Q: What chemical problem does this site pose?

A: The target, the cell division protein ZapA from Thermotoga, presents a helical surface where positive and negative side chains lie beside aromatic and aliphatic ones. An antibody Fv has to accommodate both charge and grease. Every structure here, and every gain, loss or tie, is a computed estimate rather than a measurement.

Q: The target sequence is: MKKKISVRLGKKVYNLVTDEDLEIVNQTIEKIEKDFKRYEEFIDEVGIDNILFVMLANTVLENVKMSERIRNLKKKLSQALREGDQEP

The starting Fv is: VH: QVQLQQSGAELVRPGTSVKISCKASGYTFTSYLMGWVKQRPGHGLEWIGDIDPKSGLANYNEKFKGKATLTADTSSSTAYMQLSSLTSEDSAVYFCATNVGKPNYWGQGTTLTVSS VL: DIQMTQSSSSFSVSLGDRTTITCKASEDVMNILAWFQQKPGNAPRLLISGGSSRATGVPSRFSGSGSGKDYTLSITSLQTEDVATYYCQQSVQFPLTFGGGTKLEIK

This is the structural model for those sequences.
């Protein structure tokens, strides 16, 4: 079921529509709100557009690093299973 | 009048854990991040991490992952930092800090001495 | 990590004089930068946020300027209570990082 989600960042309210699981949606909103609290004091000096870009860049970087960790863990698990088969 | 009151000085042995508290008053605790900073003589200031008391979500400096654990208790308006597996490198003054608008506020500091 | 470099570790300055403290970032920090004052035995105190905005209660003899990678804290008409160590901090990229500090002393 699709639902409308509203998120306040500074003076702006952003609306999204999603059919994702409510728990996932809530966790996403909590992360966005937490990250925005770090930059909120800089809005007047830097502008909301630059703040949102910085938040986007940090989030994408975290995602790229996490994807790399998952790939490396999959590789290590695959190697361990092959080595286990070859043990005496 | 925003105030952050930290727990008192600690003298502990290596390999143990310690939990430092930071009690907040004078503002809405759940509206602002609580940050933690380490200061050793001659080493300046290091950011450890911060926590959003509303969600319990934290960001950590990679250097302190596994060393520090940040928590918050909204019912008492108190943030906590636990430091584990203590070594002499952990001997420092630790500060909690929060930004409430333009002024930020700092606790008075908690001196940790790790001595064998 | 973004490195924050304060080129001088200490200055000796006469009362009433003007001095400047510099902070250079290894990457563009987009004015997401703060200056702190710390006196011995005390916690740091925010002076400037956003590169140039004075915090509440900070005297007008303190001013901040700069952009990109290069930032400056200026203190005019130096007073005895300005004897302290001054730190810059960037908050644009994790981990948040501080400069090494600049200690201001009276001649």
């Amino acid at each position: 079921m699709k639902k409308k989600i509203s998120v306040r960042l500074g003076k702006k309210v952003y609306n999204l529509v999603t059919d994702e699981d409510l728990e996932i949606v809530n966790q996403t909103i909590e992360k966005i709100e937490k990250d925005f609290k770090r930059y909120e004091e800089f809005i007047d000096e830097v502008g909301i557009d630059n703040i949102l870009f910085v938040m986007l860049a940090n989030t994408v970087l975290e995602n790229v690093k996490m994807s790399e960790r998952i790939r490396n863990l999959k590789k290590k698990l695959s190697q361990a299973l092959r080595e286990g088969d070859q043990e005496p | 009048q925003v105030q952050l009151q930290q727990s008192g000085a600690e003298l502990v042995r290596p390999g143990t854990s310690v939990k430092i508290s930071c009690k907040a008053s004078g503002y809405t605790f759940t509206s602002y991040l609580m940050g933690w900073v380490k200061q050793r003589p001659g080493h300046g200031l290091e950011w450890i991490g911060d926590i959003d008391p509303k969600s319990g979500l934290a960001n950590y400096n990679e250097k302190f992952k596994g060393k520090a654990t940040l928590t918050a208790d909204t019912s008492s308006s108190t943030a906590y930092m636990q430091l584990s597996s203590l070594t002499s490198e952990d001997s420092a003054v630790y500060f909690c800090a929060t930004n409430v608008g333009k002024p930020n506020y700092w606790g008075q500091g908690t001196t940790l001495t790790v001595s064998s | 990590d973004i490195q924050m470099t304060q080129s001088s570790s200490s200055f000796s300055v006469s009362l009433g004089d003007r001095t400047t403290i510099t902070c250079k970032a290894s990457e563009d920090v987009m004015n997401i930068l703060a200056w702190f004052q710390q006196k011995p035995g005390n916690a740091p105190r925010l002076l400037i946020s956003g590169g140039s905005s004075r915090a509440t209660g900070v005297p007008s003899r303190f001013s901040g300027s700069g952009s990109g990678k290069d930032y400056t804290l200026s203190i005019t008409s130096l007073q005895t209570e300005d004897v302290a160590t001054y730190y810059c901090q960037q908050s644009v990229q994790f981990p948040l990082t501080f400069g090494g500090g600049t200690k201001l002393e009276i001649k």

How are residues and comparisons described?

A: Numbering runs sequentially along each chain. H: and L: mark the heavy and light chains; unprefixed residues belong to the target. Each round is compared with the parent sequence, the best design so far, which changes only when a variant beats it.

Q: H:Leu33 rests against Lys37 and Arg38. Is the target predicted to be bound less tightly after H:L33V?

A: Yes, far less tightly. The variant has no reliable placement on the target. Valine is shorter and probably cannot reach the hydrocarbon stems of those basic side chains.

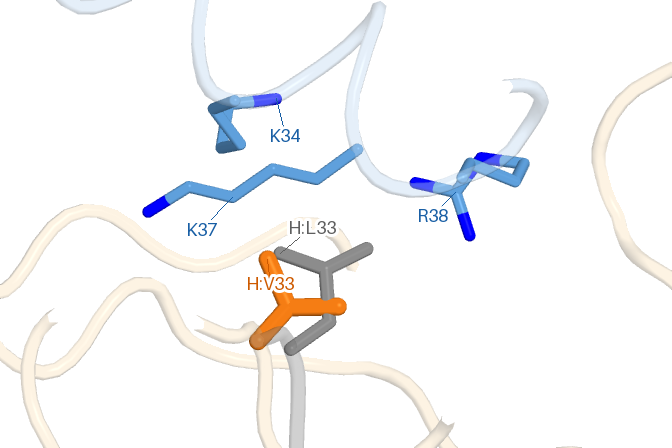
H:L33V laid onto the parent's pose near Lys34, Lys37 and Arg38, with the old side chain gray, the new one orange and target residues blue. Here and below, any dashes link polar atoms that lie close in one sampled model; the discussion ignores those that don't recur across predictions.

Q: H:Ser31 only grazes Lys37. Does H:S31F confer improved recognition of the target?

A: No; predicted recognition is essentially unaffected. Phenylalanine also just grazes Lys37, so the ring apparently finds little to cover.

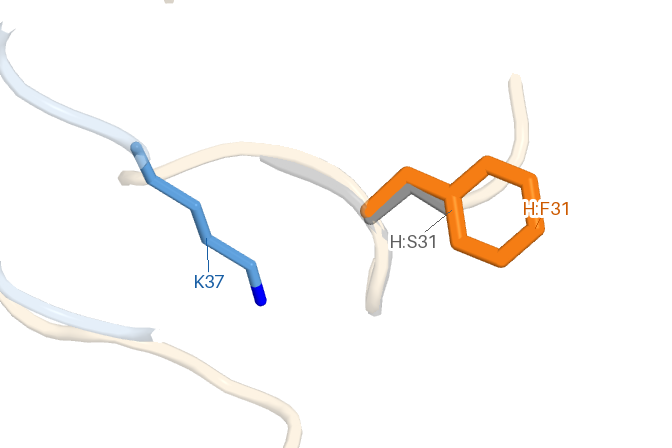
H:S31F beside Lys37.

Q: H:Leu57 lies along Glu30, Lys31 and Lys34. Characterise the effect of H:L57I on binding.

A: Unfavourable: predicted binding suffers. Isoleucine keeps no stable contact, although L:Ile32 picks up Tyr39. Branching nearer the backbone probably spoils the reach that leucine provides.

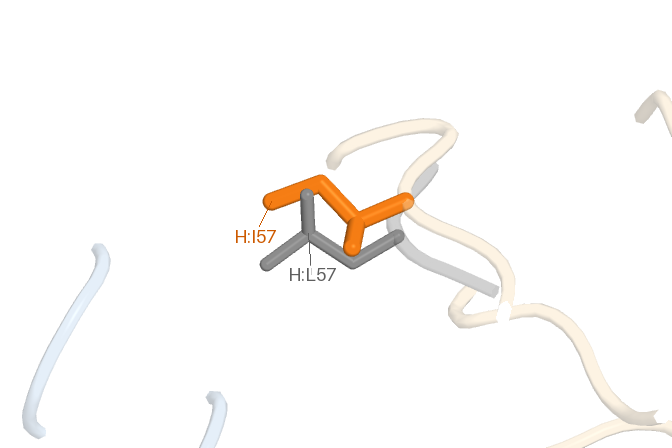
H:L57I with the old binder laid onto the new pose and no target residue close enough to draw.

Q: H:Ala58 skims Lys34, and L:Leu33 skims Phe42. Will the target be bound less tightly after H:A58T + L:L33I?

A: No, more tightly in the model, and both mutations enter the parent sequence. Both positions stay marginal. Elsewhere, L:Ile32 gains Tyr39 and Ile51 and the L:Ser52 backbone hydrogen-bonds to Glu45, while the H:Lys102 salt bridge to Glu45 and the L:Ser91 contact with Phe42 disappear. The loops may settle differently, but neither mutation can be credited alone.

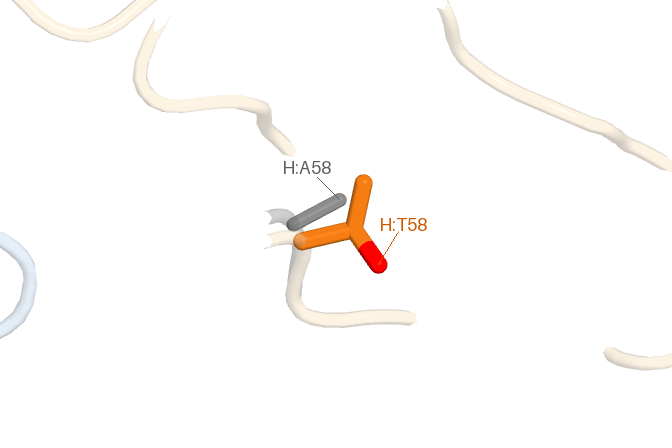
H:A58T, with no target residue near enough to draw.

Q: In this parent, L:Phe94 makes only glancing contact with Asn58. Does L:F94L confer improved recognition?

A: Yes, predicted recognition improves, and the mutation is kept. Leucine settles against Arg38, L:Ser91 regains Phe42, and the backbone hydrogen bond to Tyr39 passes from L:Ser91 to L:Val92. The smaller, more flexible side chain seems to let this loop sit better.

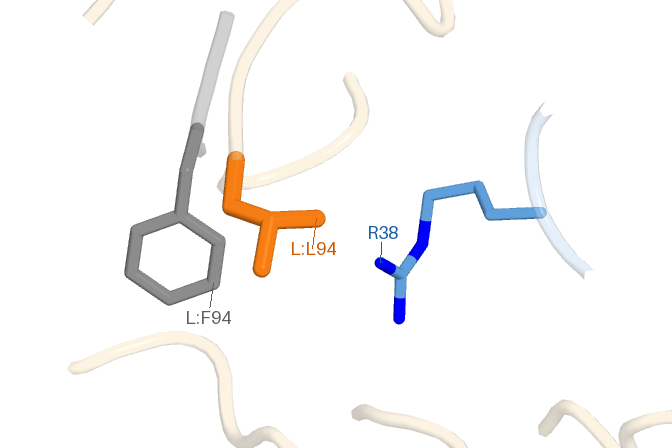
L:F94L beside Arg38.

Q: L:Ile33 hardly reaches Phe42. Characterise the effect of L:I33Y.

A: Neutral: computed binding is about the same. Tyrosine is just as remote from Phe42, suggesting that this side chain does little directly at the interface.

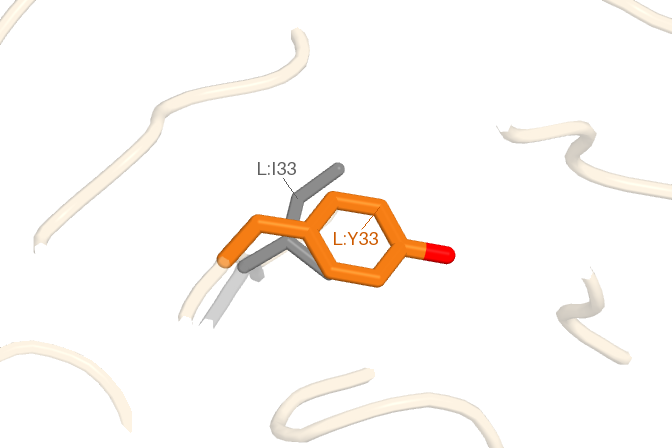
L:I33Y, with no target residue within drawing range.

Q: L:Gly50 skims Phe42 and Glu45. L:Val92 covers Val54, and its backbone hydrogen-bonds to Tyr39 and Asn58. Will the target be bound less tightly after L:G50A + L:V92I?

A: No, about equally tightly, by prediction. Alanine meets Phe42 and Glu45, and isoleucine preserves valine's contacts, but L:Ser52 loses its hydrogen bonds to Glu45. Gain and loss may cancel.

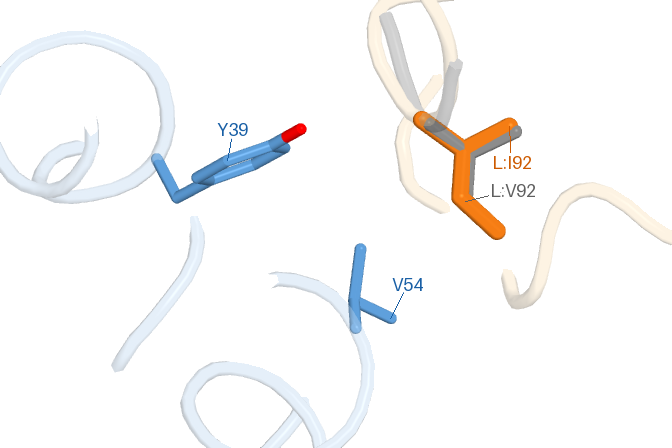
L:V92I near Tyr39 and Val54.

Q: L:Met30 lies against Asn50 and Val54, and L:Leu94 against Arg38. Does L:M30E + L:L94F confer improved recognition?

A: No, predicted recognition worsens sharply, and no dependable binding arrangement emerges. Earlier designs held their place with L:Phe94, so suspicion falls on putting a charged glutamate against nonpolar Val54. Still, the reversion also undoes a gain, and the glutamate is not tested alone.

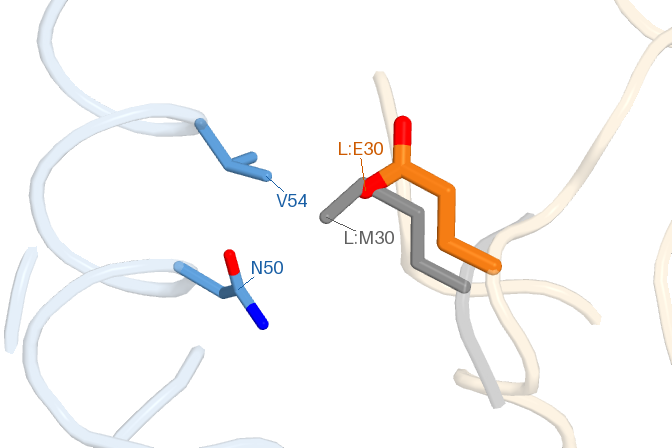
L:M30E laid onto the parent's pose near Asn50 and Val54.

Q: L:Ile32 nestles among Tyr39, Phe42, Val46 and Val54. Characterise the effect of L:I32A.

A: Strongly unfavourable: predicted binding suffers, and the complex cannot be modelled with confidence. A methyl group probably leaves this hydrophobic patch unfilled, removing an anchor.

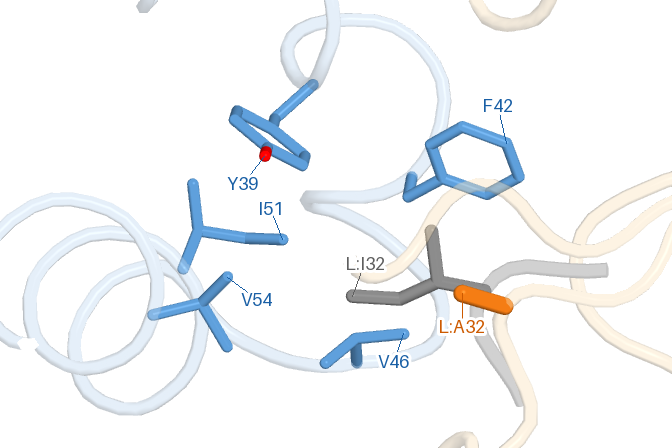
L:I32A laid onto the parent's pose among Tyr39, Phe42, Val46, Ile51 and Val54.

Q: L:Ser53 hydrogen-bonds to Glu45. Will the target be bound less tightly after L:S53R?

A: No, about equally tightly in the prediction. Arginine instead forms a salt bridge with Glu41 and hydrogen-bonds to its backbone, while L:Ser49 also meets Glu41. Trading one polar partner for another apparently brings no net benefit.

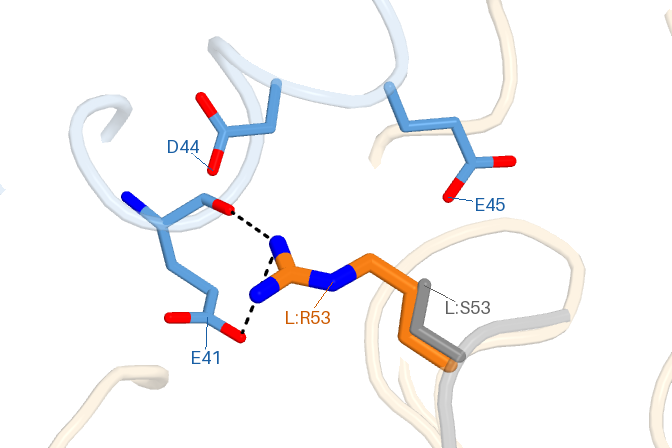
L:S53R near Glu41, Asp44 and Glu45.

Q: H:Lys54 forms a salt bridge with Glu33. Does H:K54Q confer improved recognition?

A: No, modelled recognition worsens. Glutamine hydrogen-bonds to Lys37 instead, and that neutral contact seems a poor substitute for the charge pair.

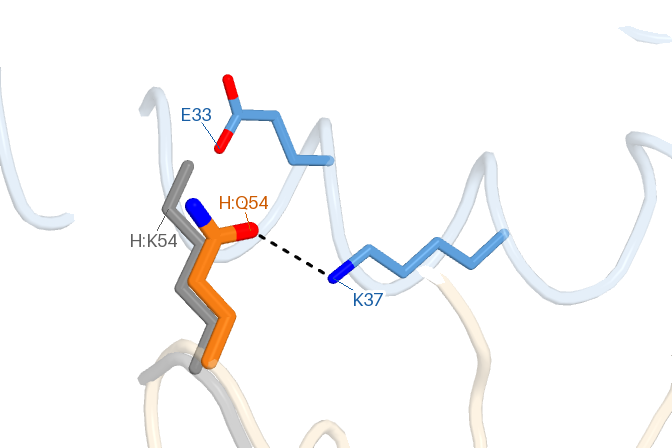
H:K54Q near Glu33 and Lys37.

Q: L:Gly50 still only brushes Phe42 and Glu45. Characterise the effect of L:G50F.

A: Strongly unfavourable: predicted binding suffers badly. The ring contacts Phe42, Glu45 and Val46, and salt bridges form from H:Glu62 to Arg69 and from H:Lys102 to Glu45. However, H:Lys54 loses Glu33, L:Ile32 loses Tyr39, and the L:Ser52 backbone loses Glu45. Alanine was tolerated here alongside another mutation, so the much larger ring probably wedges the partners out of alignment.

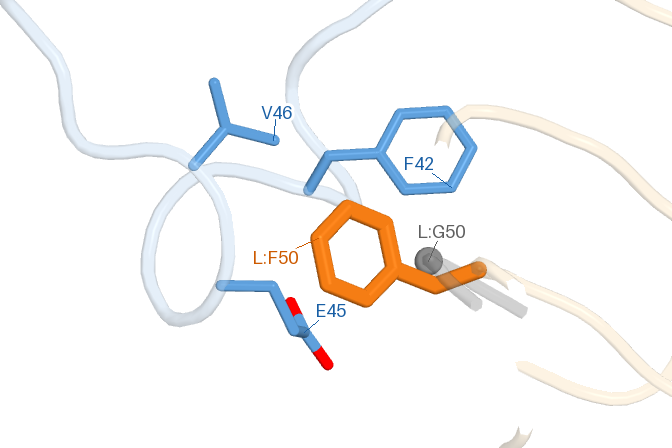
L:G50F against Phe42, Glu45 and Val46.

Q: H:Asn59 hydrogen-bonds to Lys34 and Arg38, while H:Tyr32 grazes Lys37 and L:Gln93 grazes Asn58. Will the target be bound less tightly after H:Y32H + H:N59D + L:Q93G?

A: No, it is predicted to be bound more tightly, and all three join the parent sequence. H:Asp59 forms salt bridges with Lys34 and Arg38, despite the like charge of nearby Asp35, and H:Asp50 gains a bridge to Lys34. The histidine and glycine remain peripheral. Better charge matching is a plausible explanation, though no variant separates the mutations.

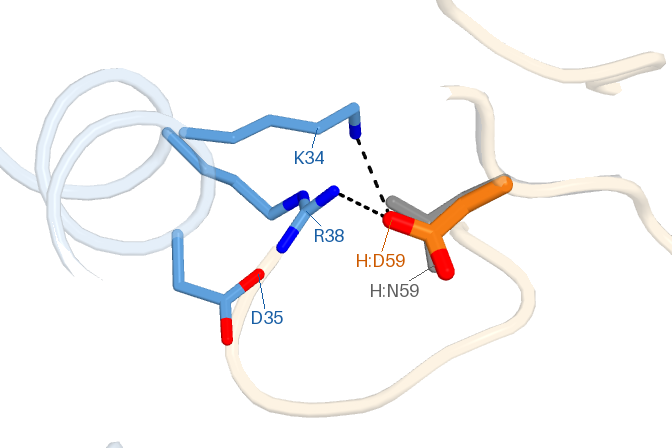
H:N59D near Lys34, Asp35 and Arg38.

Q: H:Asp52 sits against Lys34 and Lys37, forming a salt bridge with the latter. Does H:D52N confer improved recognition?

A: No, predicted recognition worsens. Asparagine still meets Lys34 but offers Lys37 only a hydrogen bond. Since the shapes are so similar, the missing negative charge is the likely cause.

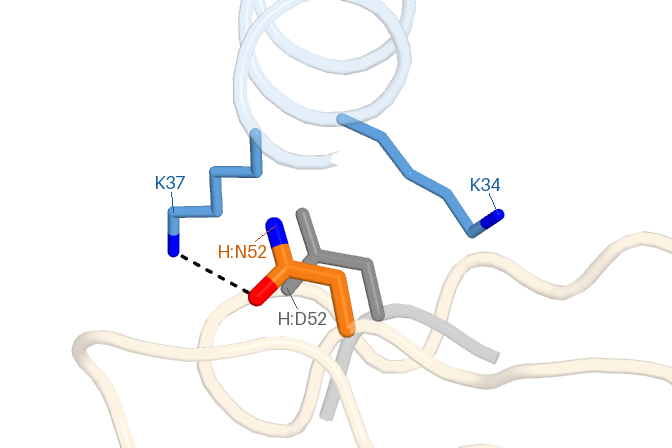
H:D52N beside Lys34 and Lys37.

Q: H:Leu57 covers Glu30, Lys31 and Lys34; L:Leu94 rests on Arg38, which L:Leu96 scarcely reaches. Characterise the effect of H:L57G + L:L94R + L:L96I.

A: Unfavourable: computed binding suffers. Glycine retains only a trace of contact with Lys34. L:Arg94 pairs with Asp35 and still lies against Arg38, but brings positive charge close to both Arg38 and Lys31. L:Ile96 reaches Arg38, while H:Leu33 loses Lys34 and L:Ser91 loses Phe42. Lost packing and charge repulsion could both contribute.

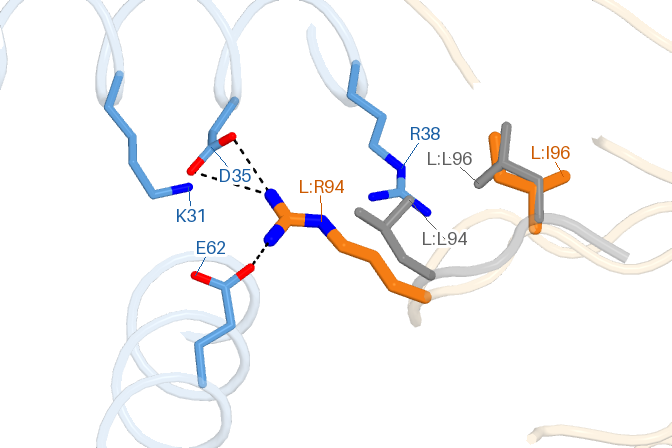
L:L94R and L:L96I near the target's Lys31, Asp35, Arg38 and Glu62.

Q: L:Gly50 skims Phe42 and Glu45, L:Ser91 contacts Phe42, and L:Val92 engages Tyr39, Val54 and Asn58. Will the target be bound less tightly after L:G50A + L:S91T + L:V92I?

A: No, about equally tightly in the model. Alanine meets Glu45, threonine adds Arg38 to Phe42, isoleucine keeps valine's contacts, and H:Lys102 bridges to Glu45. The contacts alone do not explain why these additions bring no gain.

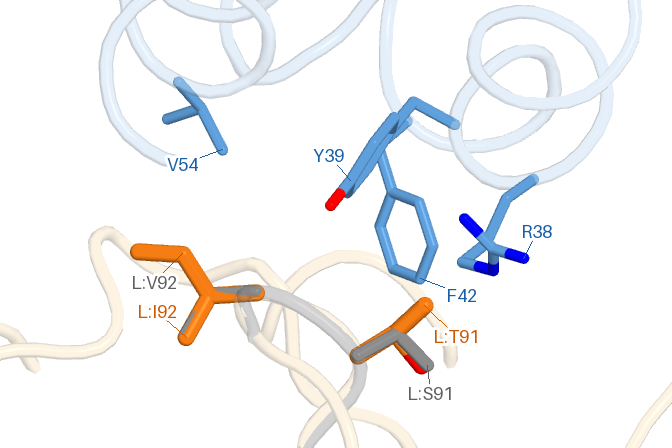
L:V92I and L:S91T near Arg38, Tyr39, Phe42 and Val54.

Q: Which design comes out best overall?

A: The one carrying H:Y32H + H:A58T + H:N59D + L:L33I + L:Q93G + L:F94L. It is predicted to bind far better than the start, with a confidently modelled interface, although real binding remains unknown.

Its sequence is: VH: QVQLQQSGAELVRPGTSVKISCKASGYTFTSHLMGWVKQRPGHGLEWIGDIDPKSGLTDYNEKFKGKATLTADTSSSTAYMQLSSLTSEDSAVYFCATNVGKPNYWGQGTTLTVSS VL: DIQMTQSSSSFSVSLGDRTTITCKASEDVMNIIAWFQQKPGNAPRLLISGGSSRATGVPSRFSGSGSGKDYTLSITSLQTEDVATYYCQQSVGLPLTFGGGTKLEIK

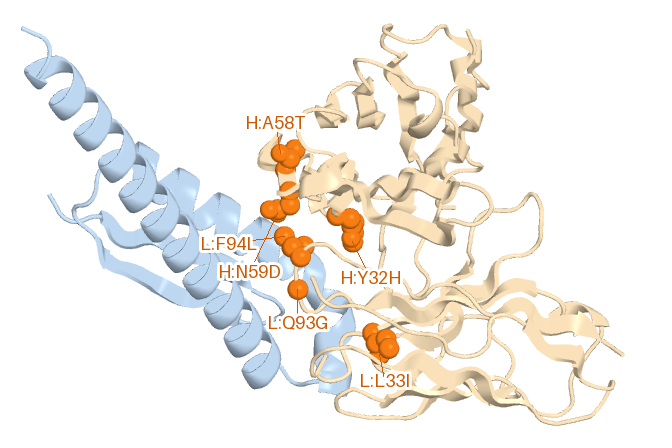
The whole final complex, with the target pale blue, the binder pale orange and side chains that differ from the start as orange spheres.

Q: What does this target want from a binder?

A: On the charged stretch, the predictions favour complementary charges: aspartates at H:50, H:52 and H:59 facing Lys34, Lys37 and Arg38, and lysine at H:54 facing Glu33. They favour leucines at H:33, H:57 and L:94 to cover the stems of the long charged side chains.

On the nonpolar patch, they favour a substantial aliphatic residue at L:32, where isoleucine spans Tyr39, Phe42, Val46 and Ile51, with methionine at L:30 and valine or isoleucine at L:92 over Val54. L:Ser52 and L:Ser53 supply hydrogen bonds to Glu45, and L:50 is best left small.

They disfavour shrinking L:32, putting beta-branched residues at H:33 or H:57, neutralising H:52 or H:54, and adding bulk at L:50. Less certainly, they argue against negative charge at L:30 and positive charge at L:94. An added contact is no guarantee of better predicted binding, especially when it displaces existing ones.